# A minibinder interface with a Chromatiaceae STAS-domain protein

Target sequence: MNPSPLTPCGPGRWCLSGALDFSTVTGLASEAGTLFRDQAALGLAHMEIDLSDLDASNSAGLALLLEWVEMARERGIRLTYRQLPDSLSRIATFSNLQSILPLEEINRVSNDL

Starting binder sequence: GPEARFLLSMSPRAAQYALQIFVREGALRGETPEYLRFRRAARRFMRNPGSRRAKRRAAEAFRRYQNQ

Predicted structure:
């Protein structure tokens, strides 16, 4: 089996790399399912996936990201994405799905008070 | 193909979103008879996402559309 494109890259954070297309998405869905199950068993309630290393992606990639949100939710995990590529953002907007992708917001330090 | 297999593996809600994406993309490429059959099957599933039969029919129609 080739090395996983989905790897830990910080506390509660995983990095996704490589290309997302129909030849890769089924295997990735299976790997993520295992990951979500294992993290839920450890009591994790929130996971973040960084997309900054993702190669060109298409509608298959967006569909996979939406499936992962549902898979995580079924296990009680709130999944968020960082650094969504513009190409995927455009597909989501064209399909009227932009509000369904849970994006991590940049914290504003001055608002803590 | 692998596209239809992926659709069948998805949860009902994710499959709704995936089909919405594919229907909108397909409309940009022209409304062939295979596309129209796919769109009809996809819309039927999206109206009743708990139906595994409707999901299978949408995936099969997608496969046929992709093979045209």
């Amino acid at each position: 089996m080739n090395p996983s494109p989905l790897t830990p890259c910080g506390p509660g954070r995983w990095c996704l790399s490589g290309a997302l297309d129909f030849s890769t998405v089924t295997g990735l869905a299976s790997e993520a399912g295992t990951l979500f199950r294992d993290q839920a068993a450890l009591g994790l309630a929130h996971m973040e996936i960084d997309l900054s290393d993702l190669d060109a992606s298409n509608s298959a990639g967006l569909a996979l990201l939406l499936e992962w949100v549902e898979m995580a939710r079924e296990r009680g995990i709130r999944l968020t994405y960082r650094q969504l590529p513009d190409s995927l953002s455009r597909i989501a907007t064209f399909s009227n799905l932009q509000s369904i992708l849970p994006l991590e917001e940049i914290n504003r330090v001055s608002n803590d008070l | 193909g692998p596209e239809a297999r992926f659709l069948l593996s998805m949860s009902p809600r994710a499959a709704q979103y995936a089909l919405q994406i594919f229907v909108r993309e397909g409309a940009l490429r022209g409304e062939t008879p295979e596309y129209l059959r796919f769109r009809r099957a996809a819309r039927r599933f999206m109206r009743n996402p708990g139906s595994r039969r409707a999901k299978r029919r949408a995936a099969e129609a997608f496969r046929r559309y992709q093979n045209q």

The target is a putative NTP-binding protein from Chromatiaceae that contains a STAS domain. Its largely helical site offers a nonpolar patch around F22, V25, A63 and L64, another around L62, L66, F94 and L97, and an acidic stretch formed by E67, E70 and E74. The 68-residue binder initially meets this surface with helix 1, helix 2 and the loop between them.

All structures and binding outcomes here come from computation, not experiment. Each trial mutates the running best, at first the starting binder, and is compared with it. Mutated positions always belong to the binder.

## Helix 2 and the adjoining loop

Trial 1 changes Y to F at position 17, where the tyrosine rests against target L66, L97 and I100. The mutation is predicted to be neutral and is not kept. Phenylalanine retains the same partners, suggesting that the hydroxyl contributes little.

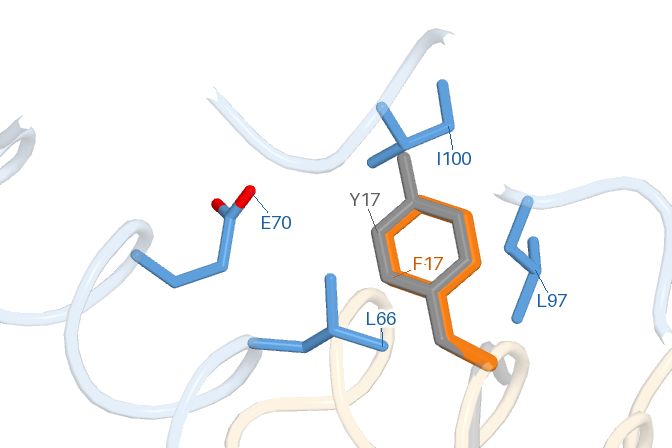
Y to F at position 17, with the old side chain in gray, the new one in orange, and target L66, E70, L97 and I100 in blue. Only one of the repeated predictions is pictured each time, with dashes for its possible hydrogen bonds; the discussion ignores those that don't recur across predictions.

Trial 2 changes E to I at position 25, whose glutamate hydrogen-bonds to target S59. Computed binding is essentially unchanged, and the starting binder remains the running best. Isoleucine instead meets target F94, and the backbone hydrogen bond from binder S11 to target E67 disappears. The nonpolar gain may offset the polar losses.

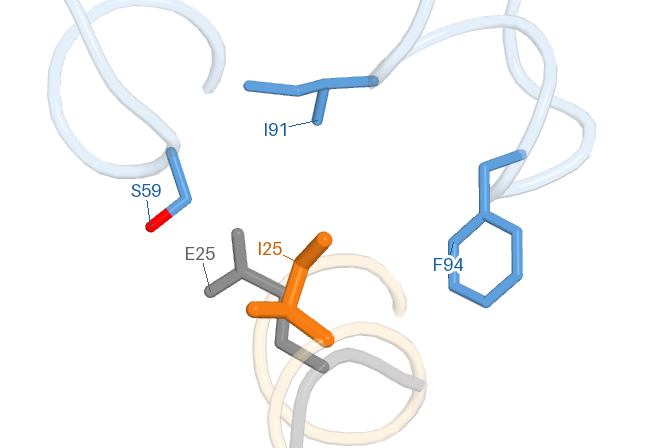
E to I at position 25, near target S59, I91 and F94.

Trial 3 combines P to L at position 2, M to K at position 10 and A to F at position 18. The methionine lies against target A63 and E67, while the proline and alanine only graze target F22 and A63, respectively. The variant performs about equally in silico and is set aside. Leucine engages target F22 and A60, but the lysine and phenylalanine hardly reach the target. Binder R5 gains a salt bridge to target E67, while binder E3 and F6 leave target F22, so gains and losses plausibly cancel.

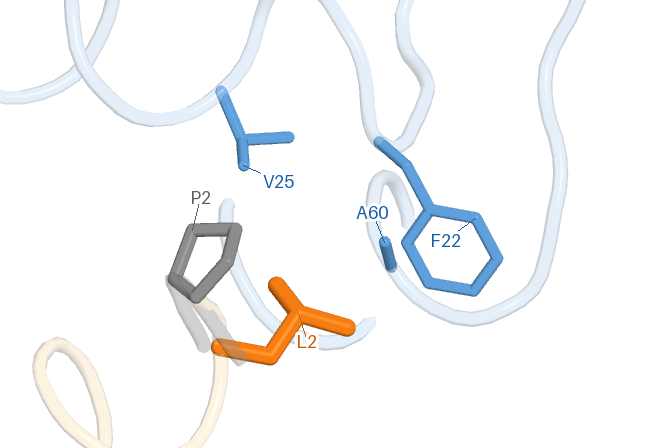
P to L at position 2 near target F22, V25 and A60, with the old binder superimposed on the new pose.

Trial 4 changes P to D at position 2, S to N at position 11 and A to R at position 14. The proline skims target F22, the serine makes a backbone hydrogen bond to target E67, and the alanine sits against that glutamate. Computed binding goes down sharply. Positions 2 and 11 have no lasting contact, the arginine lies along target E67 and E70, and binder F6 loses target A63. A bulky residue at position 14 may unseat the binder despite its complementary charge, although no mutation is isolated.

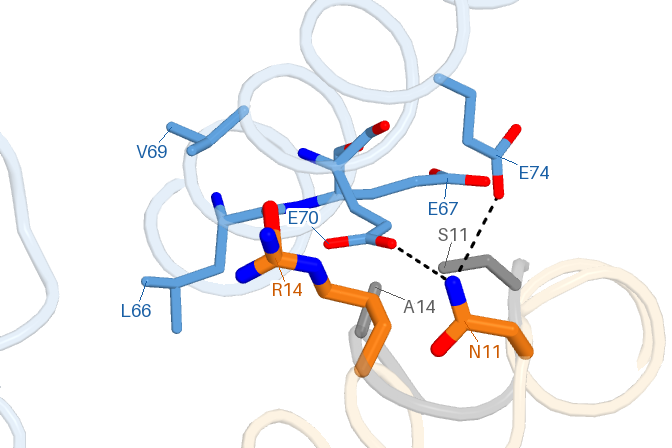
A to R at position 14 and S to N at position 11, near target L66, E67, E70 and E74.

## The nonpolar patches

Trial 5 changes F to E at position 6, where the ring contacts target F22, V25, A63 and L64. This is predicted to weaken binding. Glutamate gives up those contacts and sits near the like-charged target E67, which loses its hydrogen bond with binder S11. Lost nonpolar burial and repulsion probably both contribute.

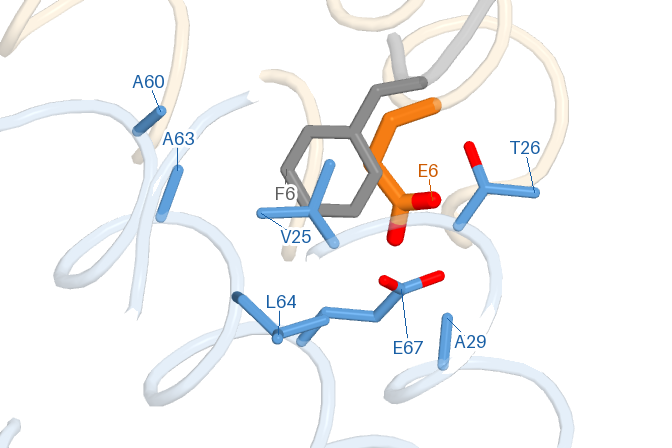
F to E at position 6, near target V25, A63, L64 and E67.

Trial 6 replaces the same ring on the same patch, changing F to I at position 6. The modelled interface deteriorates. Isoleucine holds target F22 and V25 but misses A63 and L64, suggesting that this position needs reach as well as hydrophobicity.

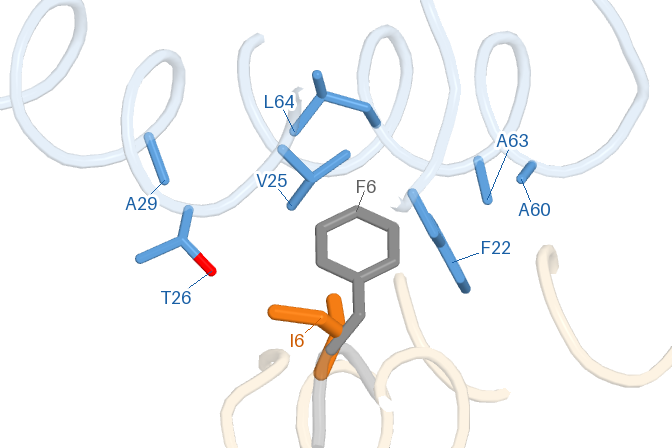
F to I at position 6, near target F22, V25, A63 and L64.

Trial 7 changes R to E at position 13, Q to I at position 20 and I to W at position 21. The arginine forms a salt bridge with target E70, close to target R73. The glutamine hydrogen-bonds to the target S95 backbone and touches L97, and the isoleucine nestles among target S59, L62 and L97. The combination is predicted to be strongly deleterious. No reliable binding geometry emerges, so contacts cannot explain the result. Crowding by tryptophan is one possibility.

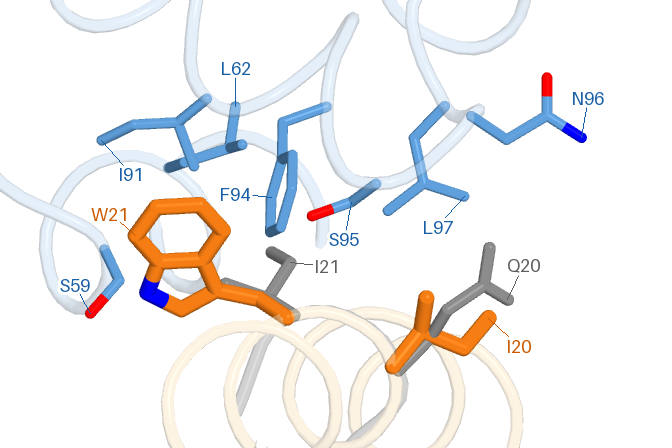
I to W at position 21 and Q to I at position 20, superimposed on the earlier pose near target S59, L62, S95 and L97.

## The edges of the site

Trial 8 changes R to K at position 24, P to R at position 33 and E to L at position 34. The original arginine lies against target F94 and S95 and hydrogen-bonds to the F94 backbone, whereas the other two residues, in helix 3, make no persistent target contact. The variant outperforms the starting binder in silico and becomes the running best. Lysine keeps both partners, without the hydrogen bond in this model, and positions 33 and 34 remain off the interface. The contacts neither explain the gain nor single out a mutation.

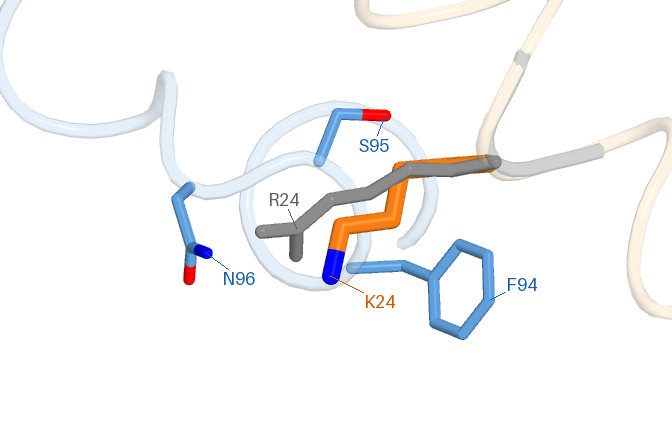
R to K at position 24, near target F94, S95 and N96.

Trial 9 changes S to R at position 11, which in the running best only brushes target E67, E70 and E74. Computed binding goes up, and the mutation is carried forward. Arginine forms salt bridges with target E67 and E74, makes a backbone hydrogen bond to E67, and lies along E70, M71 and E74. Its length and positive charge appear to suit the acidic stretch, outweighing a lost contact between binder F62 and target F22.

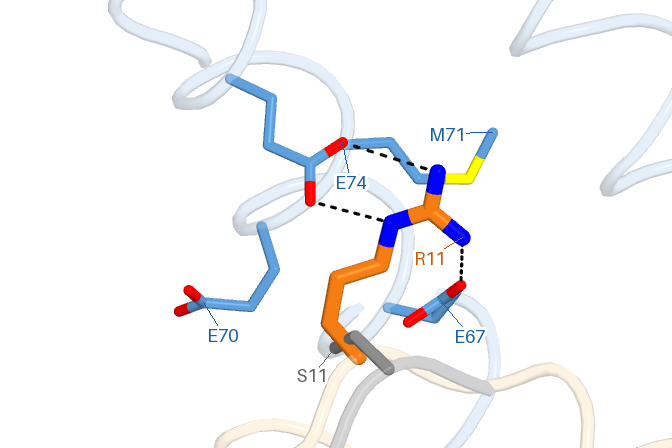
S to R at position 11, near target E67, E70, M71 and E74.

Trial 10 changes L to A at position 28, where leucine leans on target F94. Predicted binding holds steady, and the running best keeps its leucine. Alanine scarcely reaches the ring, so this contact seems dispensable.

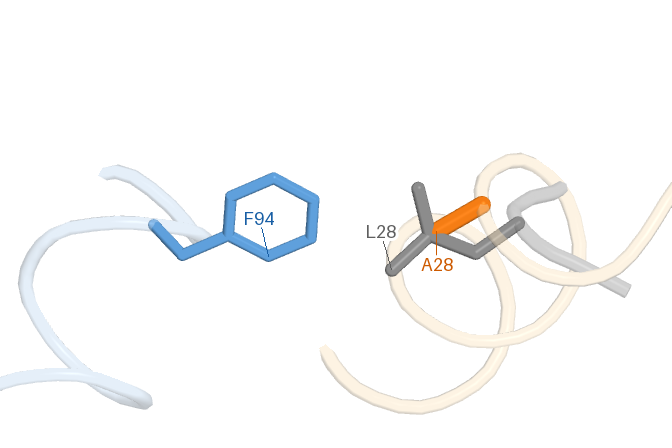
L to A at position 28, beside target F94.

Trial 11 changes Q to M at position 66, a helix 4 residue with no stable target partner. The modelled interface improves, making this the running best. Methionine settles against target F22, and binder F62 returns to the same ring. The flexible nonpolar chain probably helps enclose this aromatic group.

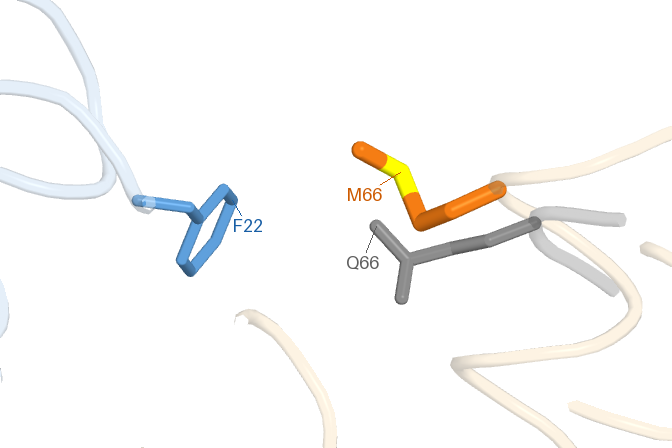
Q to M at position 66, beside target F22.

## Helix 1 and its neighbours

Trial 12 changes F to I at position 6, S to Y at position 9 and Y to L at position 17. The phenylalanine spans target F22, V25, A63 and L64, the serine grazes target E67, and the original tyrosine covers target L66, L97 and I100. The variant underperforms in silico by a wide margin. Position 6 loses target A63 and L64, position 17 loses target I100, position 9 gains nothing, and binder M66 leaves target F22. Shrinking both aromatic residues likely leaves the patches underfilled, though only the position 6 mutation has been tried alone.

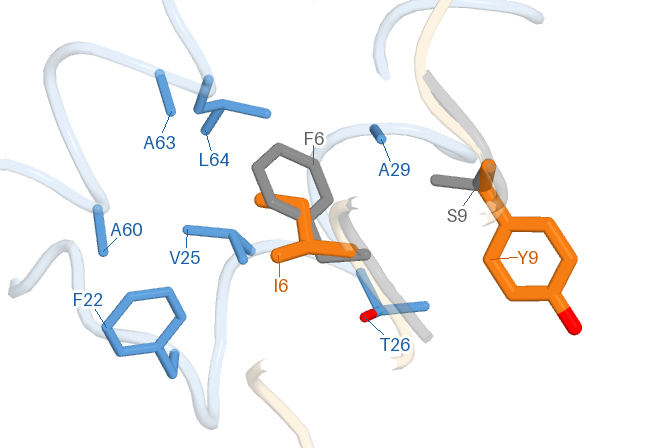
F to I at position 6 and S to Y at position 9, near target F22, V25, A63 and L64.

Trial 13 changes E to K at position 3, where glutamate lies against target F22. The charge reversal is predicted to be deleterious. Lysine still touches the ring, but binder F62 and M66 both lose it, suggesting an indirect cost through helix 4.

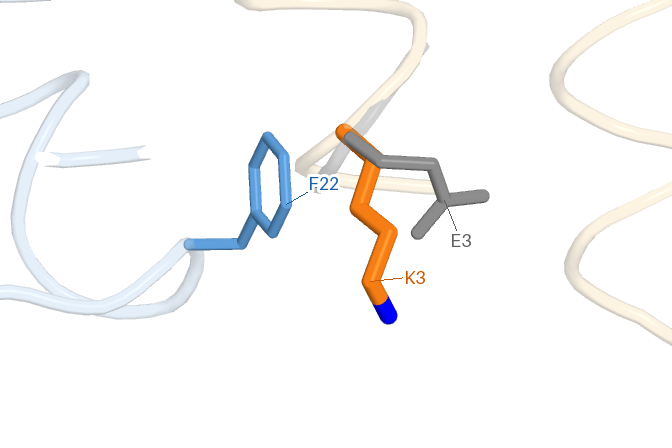
E to K at position 3, beside target F22.

Trial 14 applies F to I at position 6 alone to the running best, whose ring still spans target F22, V25, A63 and L64. Computed binding goes down. As in trial 6, isoleucine retains only target F22 and V25, and now binder M66 also disengages. The intervening mutations apparently do not relieve the need for the ring.

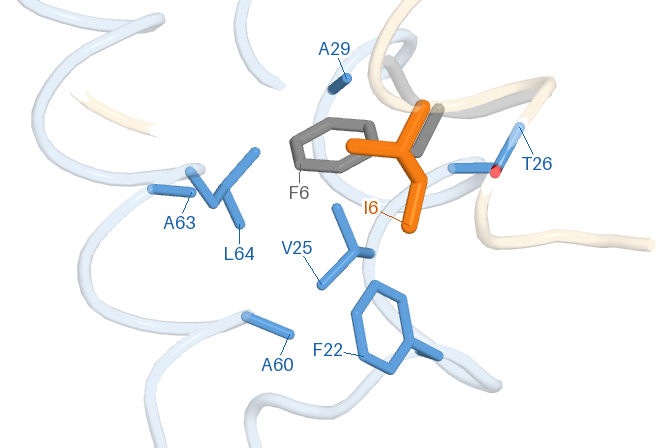
F to I at position 6 in the later binder, near target F22, V25, A63 and L64.

Trial 15 changes M to Q at position 10, a loop residue touching target A63 and E67. The mutation is predicted to be neutral and is not adopted. Glutamine keeps only target E67, implying that the contact with A63 matters little from this position.

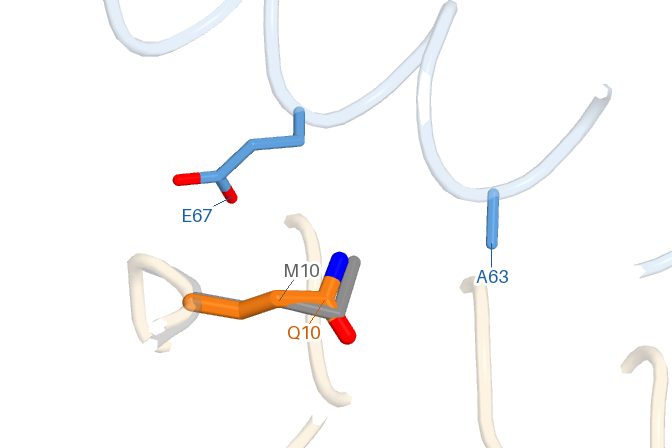
M to Q at position 10, near target A63 and E67.

Trial 16 changes S to N at position 9, I to T at position 21 and F to I at position 22. The serine skims target E67, the original isoleucine contacts target S59, L62 and L97, and binder F22 meets target F22 and S59. The modelled interface deteriorates markedly. Asparagine remains marginal, threonine touches target L62, I91 and S95, and the new isoleucine hardly reaches the ring's former partners. Binder Q20 also loses target L97, and binder M66 loses target F22. Reduced nonpolar bulk in helix 2 is a likely cause, but the individual effects are unresolved.

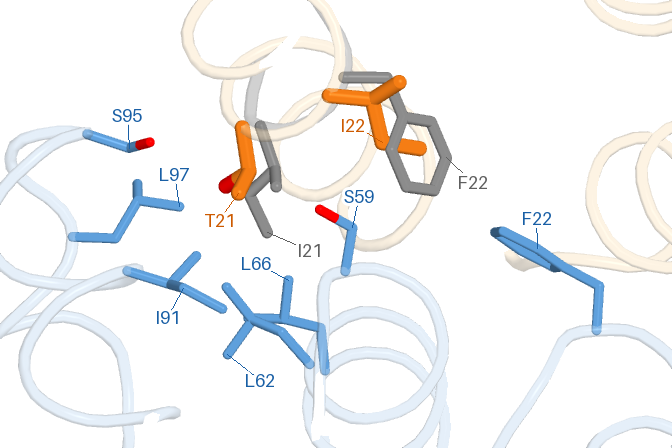
I to T at position 21 and F to I at position 22, near target F22, S59, L62 and L97.

Trial 17 changes E to L at position 3, F to Y at position 6 and K to W at position 24. The glutamate touches target F22, the phenylalanine occupies its usual patch, and the lysine rests on target F94, here also hydrogen-bonding to its backbone. Together the mutations are predicted to weaken binding greatly. Leucine adds target A60, and tryptophan trades the hydrogen bond for contact with target I91. Tyrosine exchanges target F22 and A63 for T26 and A29, while binder R11 loses its hold on target E67 and E70. The binder may have shifted at the loop's expense, though no single mutation can be blamed.

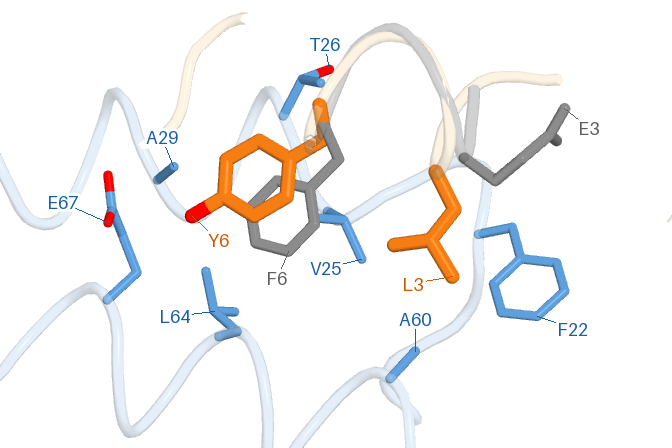
F to Y at position 6 and E to L at position 3, near target F22, V25, T26, A29 and A60.

Trial 18 changes E to W at position 3, replacing the glutamate beside target F22. The variant underperforms the running best in silico. Tryptophan contacts target F22, V25 and A60, but binder F22 and F62 both lose target F22. The large ring seems to gain its contacts by displacing its neighbours.

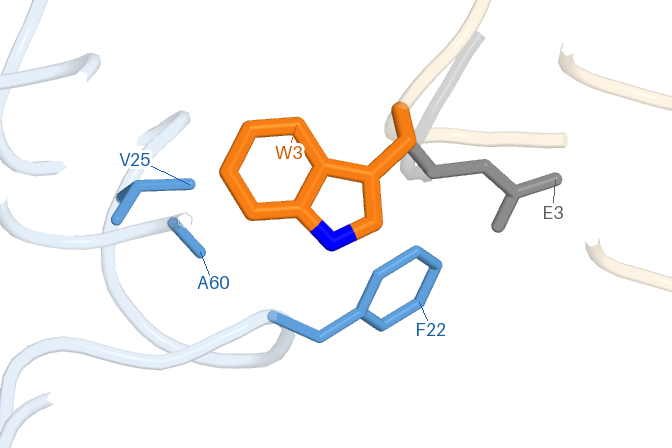
E to W at position 3, near target F22, V25 and A60.

## The whole interface

The best design overall comes from trial 11 and far outperforms the starting binder in silico, with a confidently modelled interface. It carries S to R at position 11, R to K at position 24, P to R at position 33, E to L at position 34 and Q to M at position 66.

Final binder sequence: GPEARFLLSMRPRAAQYALQIFVKEGALRGETRLYLRFRRAARRFMRNPGSRRAKRRAAEAFRRYMNQ

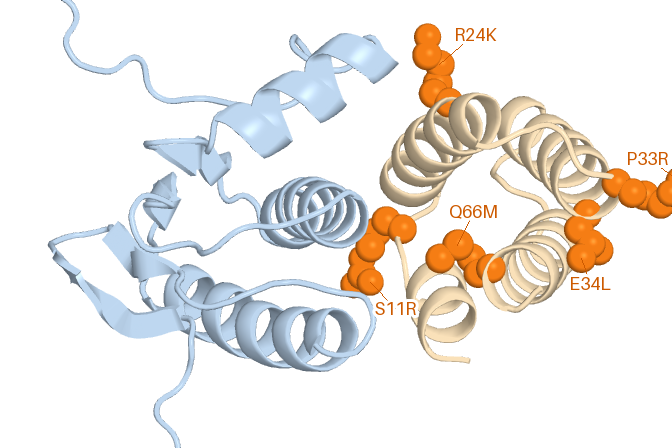
The final complex, with the target in pale blue, the binder in pale orange and side chains that differ from the start as orange spheres.

The predictions favor well-fitted nonpolar side chains on both patches and a long, positive residue at binder position 11, facing target E67 and E74. Phenylalanine is preferred at position 6, and either tyrosine or phenylalanine serves at position 17. Target F22 appears best shared among binder E3, F6, F22, F62 and M66. Evidence from combined mutations also supports keeping binder A14 small and retaining Q20, I21, F22 and K24, while positions 10, 25 and 28 tolerate the replacements tried.

The predictions disfavor a shorter or acidic residue at position 6, and lysine or tryptophan at position 3. More generally, they argue against added bulk that gains contacts of its own while costing neighbouring side chains theirs.